# Designing a minibinder against MraZ

The target is the bacterial transcriptional regulator MraZ.

Target sequence: MIGEFKSTLDAKGRMNIPLKLREEMGNDLVLAKTIGTACIKVYSKEDWQKLVARINELPQVKTQSIKRFLFGSAYEISADKQGRVSVPQPLREYATLTADVVVVGLEGTAEIWDKASWVKFNENTNNEDLTELALELGI

Starting binder sequence: SKEERIERLYLMLIMLWMAEFDYERAFIRRIRRIRRRLRKTKDGKEKKKLEKLEKRVIRKYRRKQRLFRRREIRIERALEKLEKQ

The two are predicted to dock like this:
């Protein structure tokens, strides 16, 4: 799934996950914080477990604060029959979600953004920082 | 401090692994899409174009994997130097 999909966060913190994303990732998802941006990363449960296993190979003492950030605020959730998920309040606060949200499909991964934050990110992002990081990482 | 530099290097390593993970997921979905089209395509010219596309996508993925590994080694070597000081 690639592209933007508009959604609405209701008063109870529920939102629709696009059918195309649920077909690719299943209904059992993990929502987690991202590093460096104020958005929510969406993982399939299987993919999350693989990522966690790899990160846990690193020395615990040296990576404890990174793991607290990533794992301590990760939530296993399930989409209901209508394709809705409950976004936990700590993640809604982290991403400053309001009623207008967007699901961004990144071909095999996805992100949940506040709509206004997504617009500002695209308008105000100096791609130099992202380009430099990608070059350092070889991507 | 030394501890802060080590933590930053582990952060860079984790960020690299997350990027590699995302790239792998994108590759898997793209390959599956190409192979589904190959199974459905009856036109010989289109089939050959899709086979060339599949080979190109696999080559790019393998090249990117080597770049990820090269960067990972650089981070690991930097960690070894700092942790032995």
């Amino acid at each position: 799934m690639i592209g933007e999909f508009k959604s609405t966060l209701d008063a109870k913190g529920r939102m629709n996950i696009p059918l195309k994303l649920r077909e690719e990732m299943g209904n059992d998802l993990v929502l987690a914080k991202t590093i460096g941006t104020a958005c929510i990363k969406v993982y399939s449960k299987e993919d999350w477990q693989k990522l966690v296993a790899r990160i846990n190979e690193l020395p615990q003492v040296k990576t404890q604060s990174i793991k607290r950030f990533l794992f301590g605020s990760a939530y296993e959730i399930s989409a209901d029959k209508q394709g809705r998920v409950s976004v936990p309040q700590p993640l809604r606060e982290y991403a400053t979600l309001t009623a207008d949200v967007v699901v961004v499909g990144l071909e095999g991964t996805a992100e949940i953004w506040d709509k206004a934050s997504w617009v500002k990110f695209n308008e105000n992002t100096n791609n130099e920082d992202l380009t430099e990081l990608a070059l350092e990482l070889g991507i | 401090s030394k501890e802060e530099r080590i933590e930053r290097l582990y952060l860079m390593l984790i960020m690299l692994w997350m990027a590699e993970f995302d790239y792998e997921r994108a590759f898997i979905r793209r390959i599956r899409r190409i192979r589904r089209r190959l199974r459905k395509t009856k036109d010989g010219k289109e089939k050959k174009k899709l086979e060339k596309l599949e080979k190109r996508v696999i080559r790019k993925y393998r090249r990117k994997q080597r770049l990820f590994r090269r960067r990972e080694i650089r981070i690991e070597r930097a960690l070894e130097k700092l942790e032995k000081q």

All structures and binding effects here are computed rather than measured, so any of them may be mistaken.

## Polar contacts along the first helix

What happens with Arg25Ala? The binder's Arg25 forms a salt bridge with the target's Asp47 and rests against its Gly108. The model sees no real change in the likelihood of binding, and the starting design remains the running best. Alanine keeps the Gly108 contact but loses the bridge, which suggests that this charge pair contributes little.

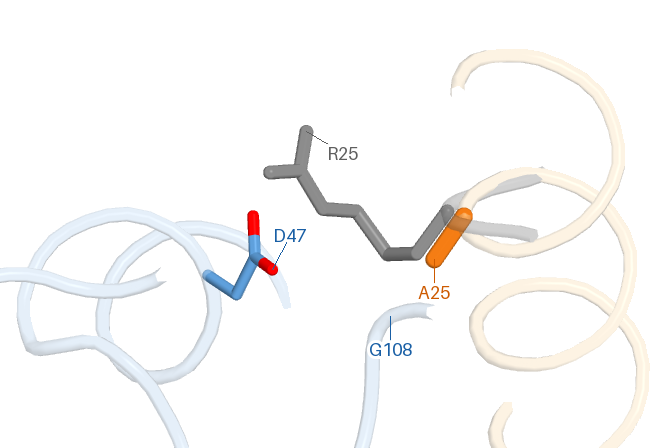
Arg25Ala beside the target's Asp47 and Gly108, with the old side chain in gray, the new one in orange and target residues in blue. Throughout, dashed lines are the polar contacts of just the one model drawn; a bond that most other predictions lack is treated as absent in the text.

How does Glu7Asp fare? The binder's Glu7 makes a hydrogen bond to Ser65 of the target. The replacement is expected to reduce affinity and is dropped. Aspartate only grazes the target's Lys62 and Ile66. It has the same charge but is one carbon shorter, so it probably cannot reach the serine, and it is also less comfortable in a helix.

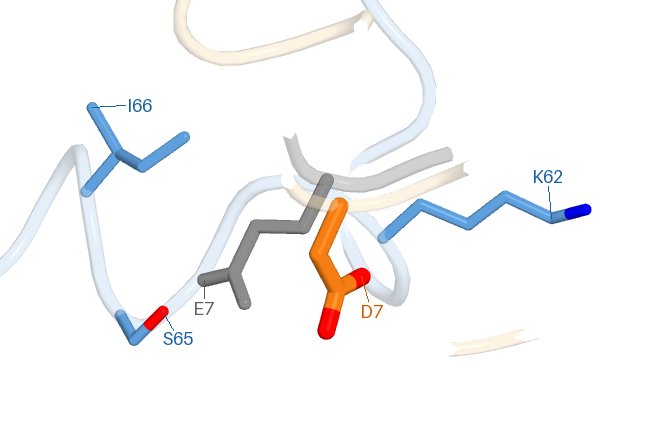
Glu7Asp with the target's Lys62, Ser65 and Ile66.

What about Asp22Asn? The binder's Asp22 pairs with the target's Lys41 in a salt bridge and lies against Thr109. By the model, this mutant is far less likely to bind, and it is discarded. Asparagine still meets Thr109, but the bridge is gone and the binder settles into a different position, where its Arg33 no longer pairs with the target's Glu107. Since the two side chains are nearly the same size, the negative charge is probably what anchors this spot.

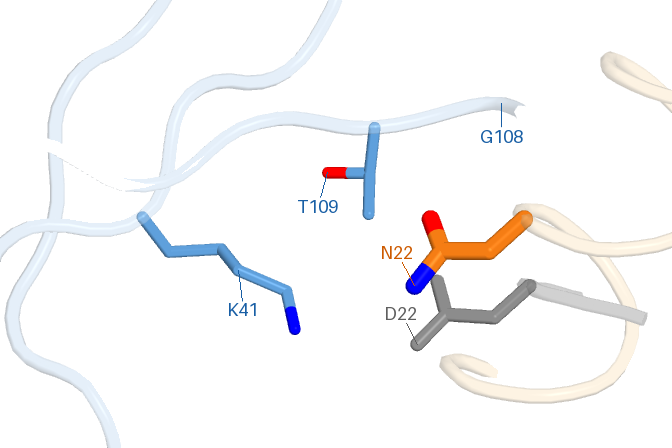
Asp22Asn near the target's Lys41, Gly108 and Thr109.

## Positions on both helices

Does Leu67Ala make a difference? Leu67, on the binder's second helix, has no lasting contact with the target. Predicted binding stays about level, so the running best stands. Alanine makes no contact either, and the leucine's bulk appears to be dispensable.

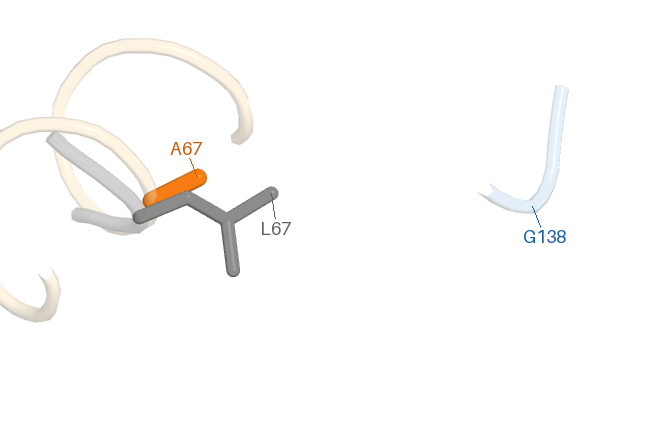
Leu67Ala with the target's Gly138.

And Leu67Ile, which gives the same noncontacting leucine a different branching pattern? Again the model finds little to choose between mutant and running best, and leucine stays. Isoleucine also remains clear of the target, consistent with a position that has little role in recognition.

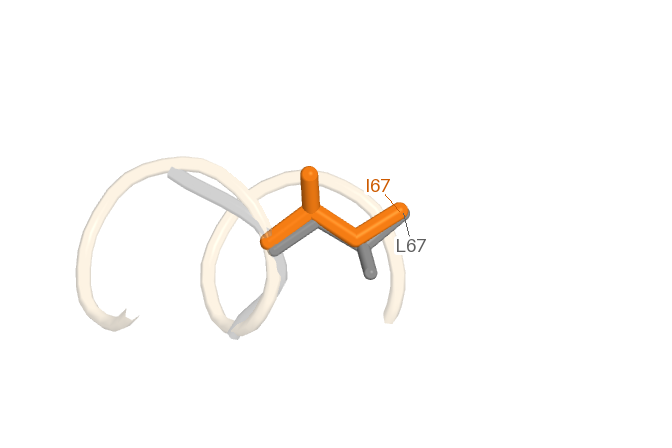
Leu67Ile, with the old binder overlaid on the new pose and no target residue near enough to draw.

What does Arg25Gly do? It removes the entire binder side chain that pairs with the target's Asp47 and touches Gly108. The result is a predicted loss, and arginine is retained. Glycine hardly reaches Gly108, while the binder's Arg29 takes over the bridge to Asp47. Alanine gives up the original bridge without penalty, so the likelier explanation is that flexible glycine weakens the helix, or that even a methyl group's contact with Gly108 is useful.

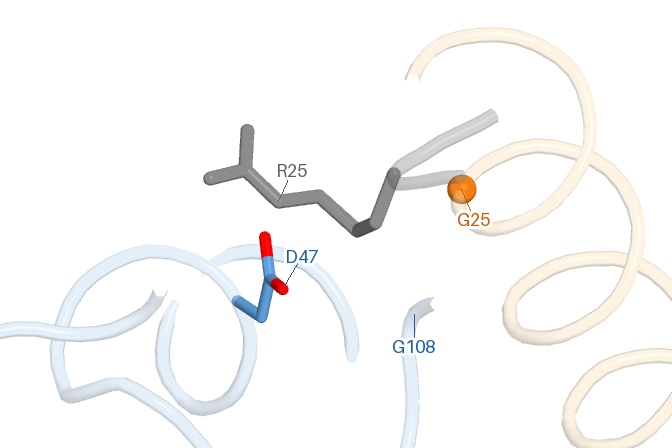
Arg25Gly beside the target's Asp47 and Gly108.

Does Glu72Gln change anything? In the starting design, Glu72 on the binder's second helix only brushes the target's Arg54. No appreciable change in affinity is expected, and the replacement is not taken up. Glutamine makes the same marginal contact, so a neutral side chain seems acceptable at this distance.

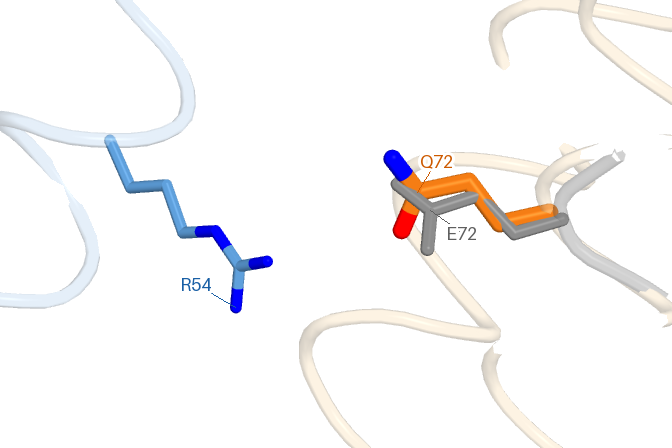
Glu72Gln near the target's Arg54, with the old binder overlaid on the new pose.

How about Phe21Val? The binder's Phe21, on the first helix, lies against the target's Asp47. This mutant is more likely to bind, by the model, and becomes the running best. Valine keeps the Asp47 contact while its neighbors adjust. The binder's Met18 trades the target's Leu70 for Ile35, and its Arg25 reaches the target's Met25 and the backbone of Glu24. A smaller side chain may let the helix seat more comfortably than a bulky ring does.

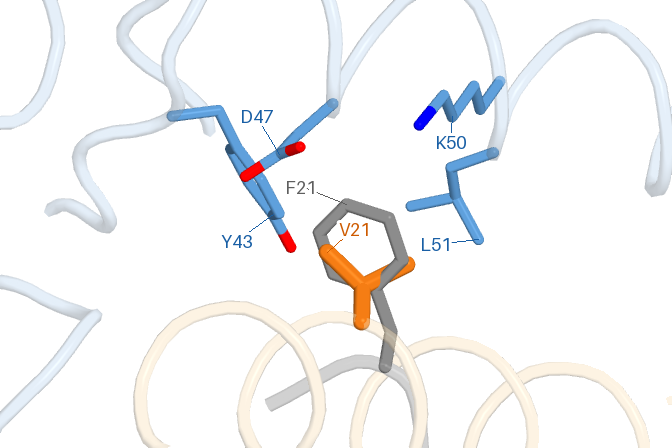
Phe21Val among the target's Tyr43, Asp47, Lys50 and Leu51.

## Around the target's Arg54 and C-terminal tail

What comes of Arg71Glu? The binder's Arg71 leans on Leu137 and Gly138 near the end of the target chain. Reversing its charge leaves predicted affinity essentially unchanged, and the Phe21Val design remains the running best. Glutamate holds on to neither residue, which suggests that these peripheral contacts are worth little.

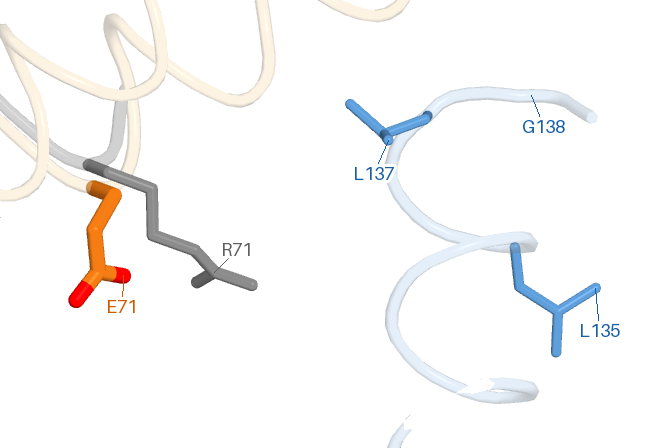
Arg71Glu near the target's Leu135, Leu137 and Gly138.

And the opposite reversal next door, Glu72Arg? In the current running best, the binder's Glu72 forms a salt bridge with the target's Arg54. The model predicts a large loss, so glutamate stays. The new arginine makes no stable contact, and the binder also loses the bridge from its Glu20 to Arg54, along with hydrophobic contacts made by its Leu13 and Met18. Neutral glutamine is tolerated here in the starting design, so repulsion between the two arginines probably matters more than the missing acid.

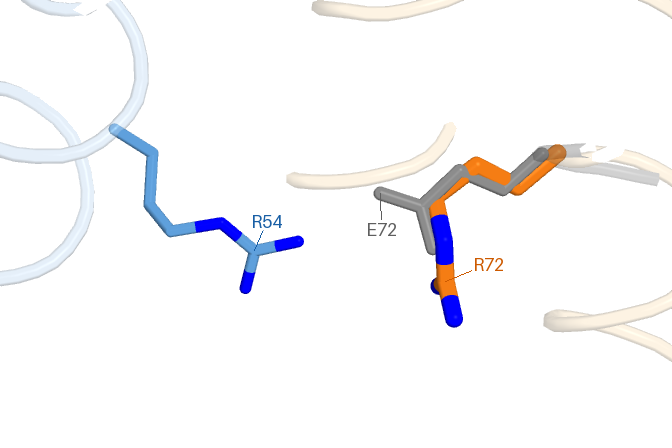
Glu72Arg with the target's Arg54.

What is the effect of Glu20Met? Glu20, on the binder's first helix, is the other salt-bridge partner of the target's Arg54. This replacement is expected to reduce affinity and is set aside. Methionine only skims Arg54, and the binder's Leu13 loses touch with the target's Leu58. Methionine has the length to reach the arginine but no charge to pair with it, which likely explains the loss.

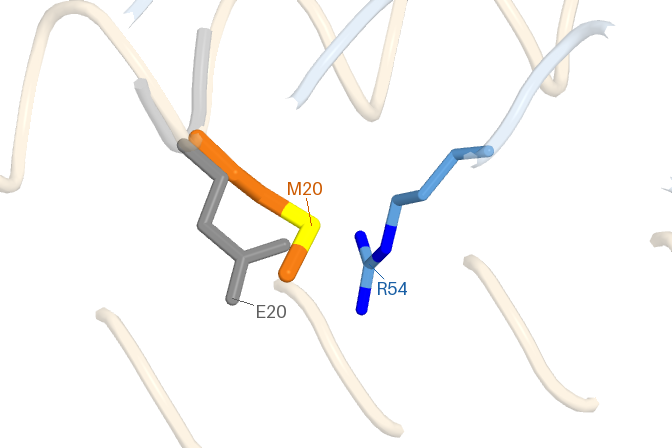
Glu20Met with the target's Arg54.

## Beside the target's Glu24 and Glu107 loop

How does the model respond to Arg29Trp? The binder's Arg29 forms salt bridges with the target's Glu24 and Glu107. The mutant brings a predicted gain and takes over as the running best, with Val21 carried along. Tryptophan spreads across the target's Ile2, Glu24, Glu107 and Gly108 and donates a hydrogen bond to that Glu24. Exposed salt bridges compete with water, so covering this patch with a largely nonpolar group may be worth more than matching its charge.

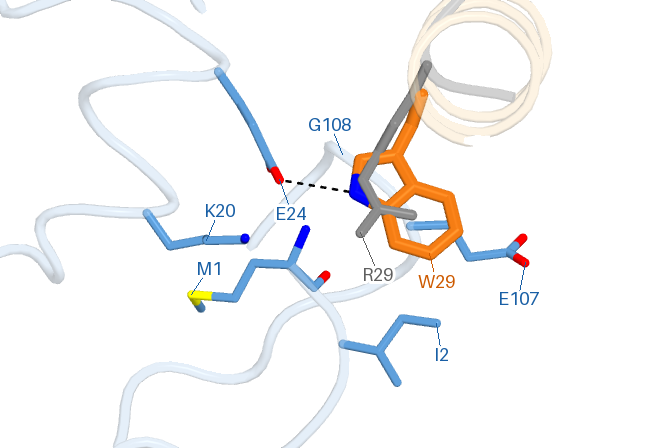
Arg29Trp among the target's Met1, Ile2, Lys20, Glu24, Glu107 and Gly108.

What if Trp29Met follows? It replaces the binder ring that covers those target residues and hydrogen-bonds to Glu24. The two designs are about equally likely to bind, by the model, and tryptophan is kept. Methionine touches only the target's Glu24, so neither the ring's broad footprint nor its hydrogen bond seems essential. A sizable uncharged side chain may be enough, though the contacts alone do not explain the tie.

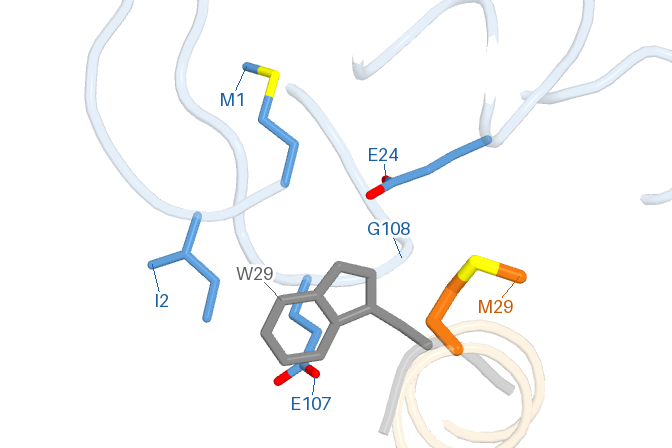
Trp29Met with the target's Met1, Ile2, Glu24, Glu107 and Gly108.

How does Arg25Ala behave in this setting? The binder's Arg25 now bridges to the target's Asp47, hydrogen-bonds to Ser44 and the Glu24 backbone, and touches Gly108 and Thr109. Predicted binding holds roughly steady, leaving the running best as it is. Alanine retains only Gly108, while the binder's Ala26 gains a backbone hydrogen bond to the target's Glu107. That may compensate, and it is a reminder that a residue with many contacts can still be replaceable.

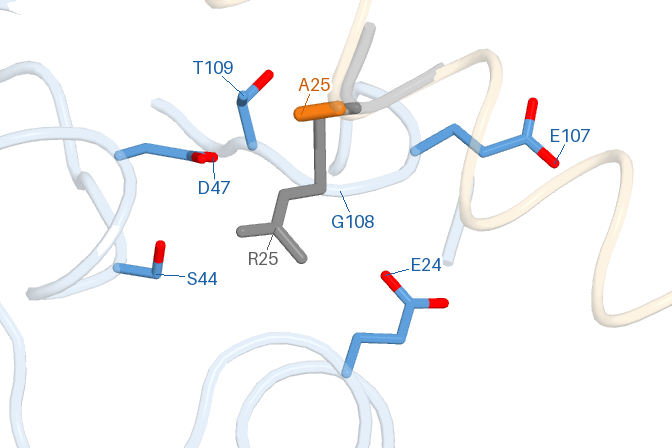
Arg25Ala among the target's Glu24, Ser44, Asp47, Glu107, Gly108 and Thr109.

## The hydrophobic face and its surroundings

Does Arg71His matter? In the running best, the binder's Arg71 no longer has a persistent partner on the target. The model predicts neither gain nor loss, and arginine remains. Histidine does settle against the target's Leu137 and Gly138, but as the glutamate mutant suggests, making or breaking these contacts seems to count for little.

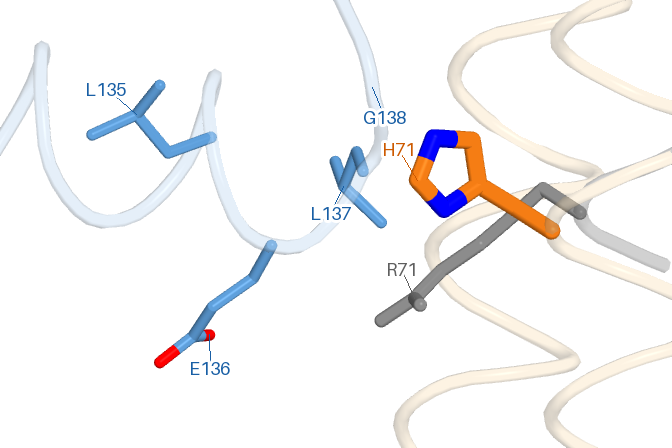
Arg71His beside the target's Leu135, Glu136, Leu137 and Gly138.

What follows from Trp17Phe? The binder's Trp17 lies against Arg54, Ile55 and Leu58 of the target. The replacement is expected to enhance affinity and joins Val21 and Trp29 in a new running best. Phenylalanine touches the same residues. Elsewhere, the binder's Ile14 reaches the target's Thr63, its Leu16 meets Leu137 and its Glu24 pairs with Lys50, although its Glu83 loses a bridge to Lys62. The smaller ring may fill the same site while allowing a snugger fit along the helix.

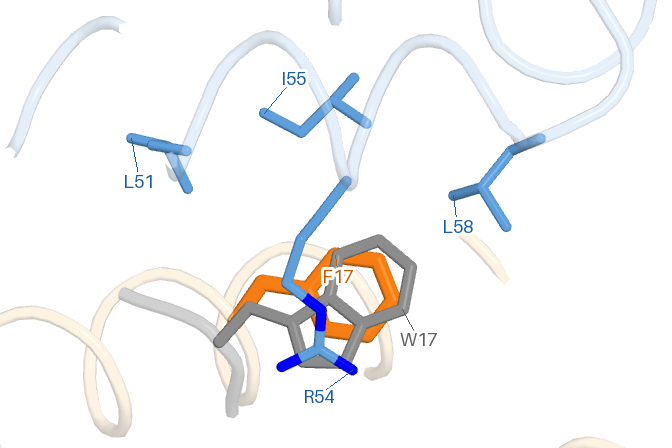
Trp17Phe with the target's Leu51, Arg54, Ile55 and Leu58.

What does Glu46Arg bring? Glu46 sits on the binder's second helix, away from the target. Expected affinity is much the same, and the replacement is not carried forward. Arginine finds no partner either, so the charge at this distant position appears unimportant.

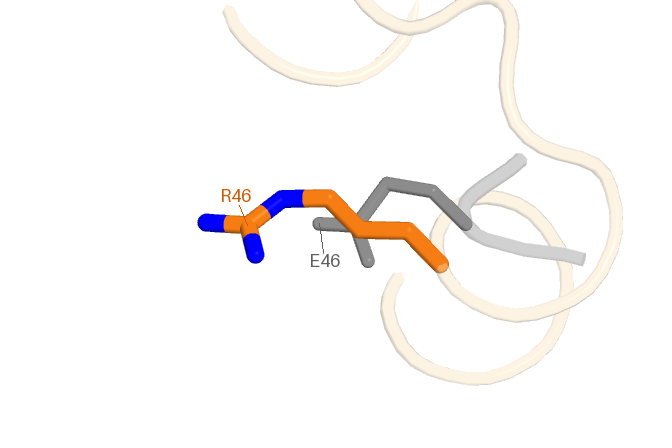
Glu46Arg, with no target residue near enough to draw.

## What MraZ asks of a binder

The best design overall carries Trp17Phe/Phe21Val/Arg29Trp. By the model, it is far more likely to bind than the starting design, and its interface is predicted with confidence.

Final binder sequence: SKEERIERLYLMLIMLFMAEVDYERAFIWRIRRIRRRLRKTKDGKEKKKLEKLEKRVIRKYRRKQRLFRRREIRIERALEKLEKQ

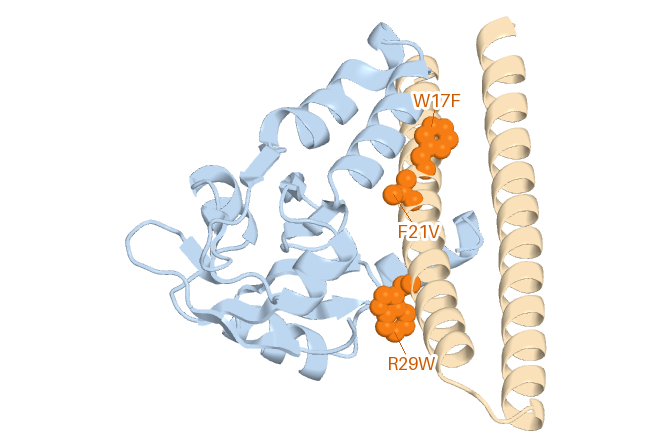
The whole final complex, with the target in pale blue, the binder in pale orange and the side chains that differ from the start as orange spheres.

The predictions favor a helix that presents a hydrophobic stripe. The binder's Tyr10, Leu11, Leu13, Ile14, Met15 and Met18 cover a target surface that includes Ile35, Leu51, Ile55, Leu58, Ile66 and Leu70, though no mutant tests these binder positions. Along that face, moderate size is preferred: phenylalanine over tryptophan at binder position 17, and valine over phenylalanine at 21. Position 29 does well with a sizable, mostly nonpolar side chain, either tryptophan or methionine.

The model also favors acids facing the target's positive charges, above all the binder's Asp22 opposite Lys41, followed by its Glu20 opposite Arg54. At binder position 7, glutamate is preferred to the shorter aspartate, although its hydrogen bond to the target's Ser65 is not seen in the final complex.

The changes to avoid, according to these predictions, are removing the charge at binder position 22 or 20, placing a positive charge at 72 beside the target's Arg54, and putting glycine into the helix at 25. Alanine is acceptable at 25, and binder positions 46, 67 and 71 tolerate every replacement tried.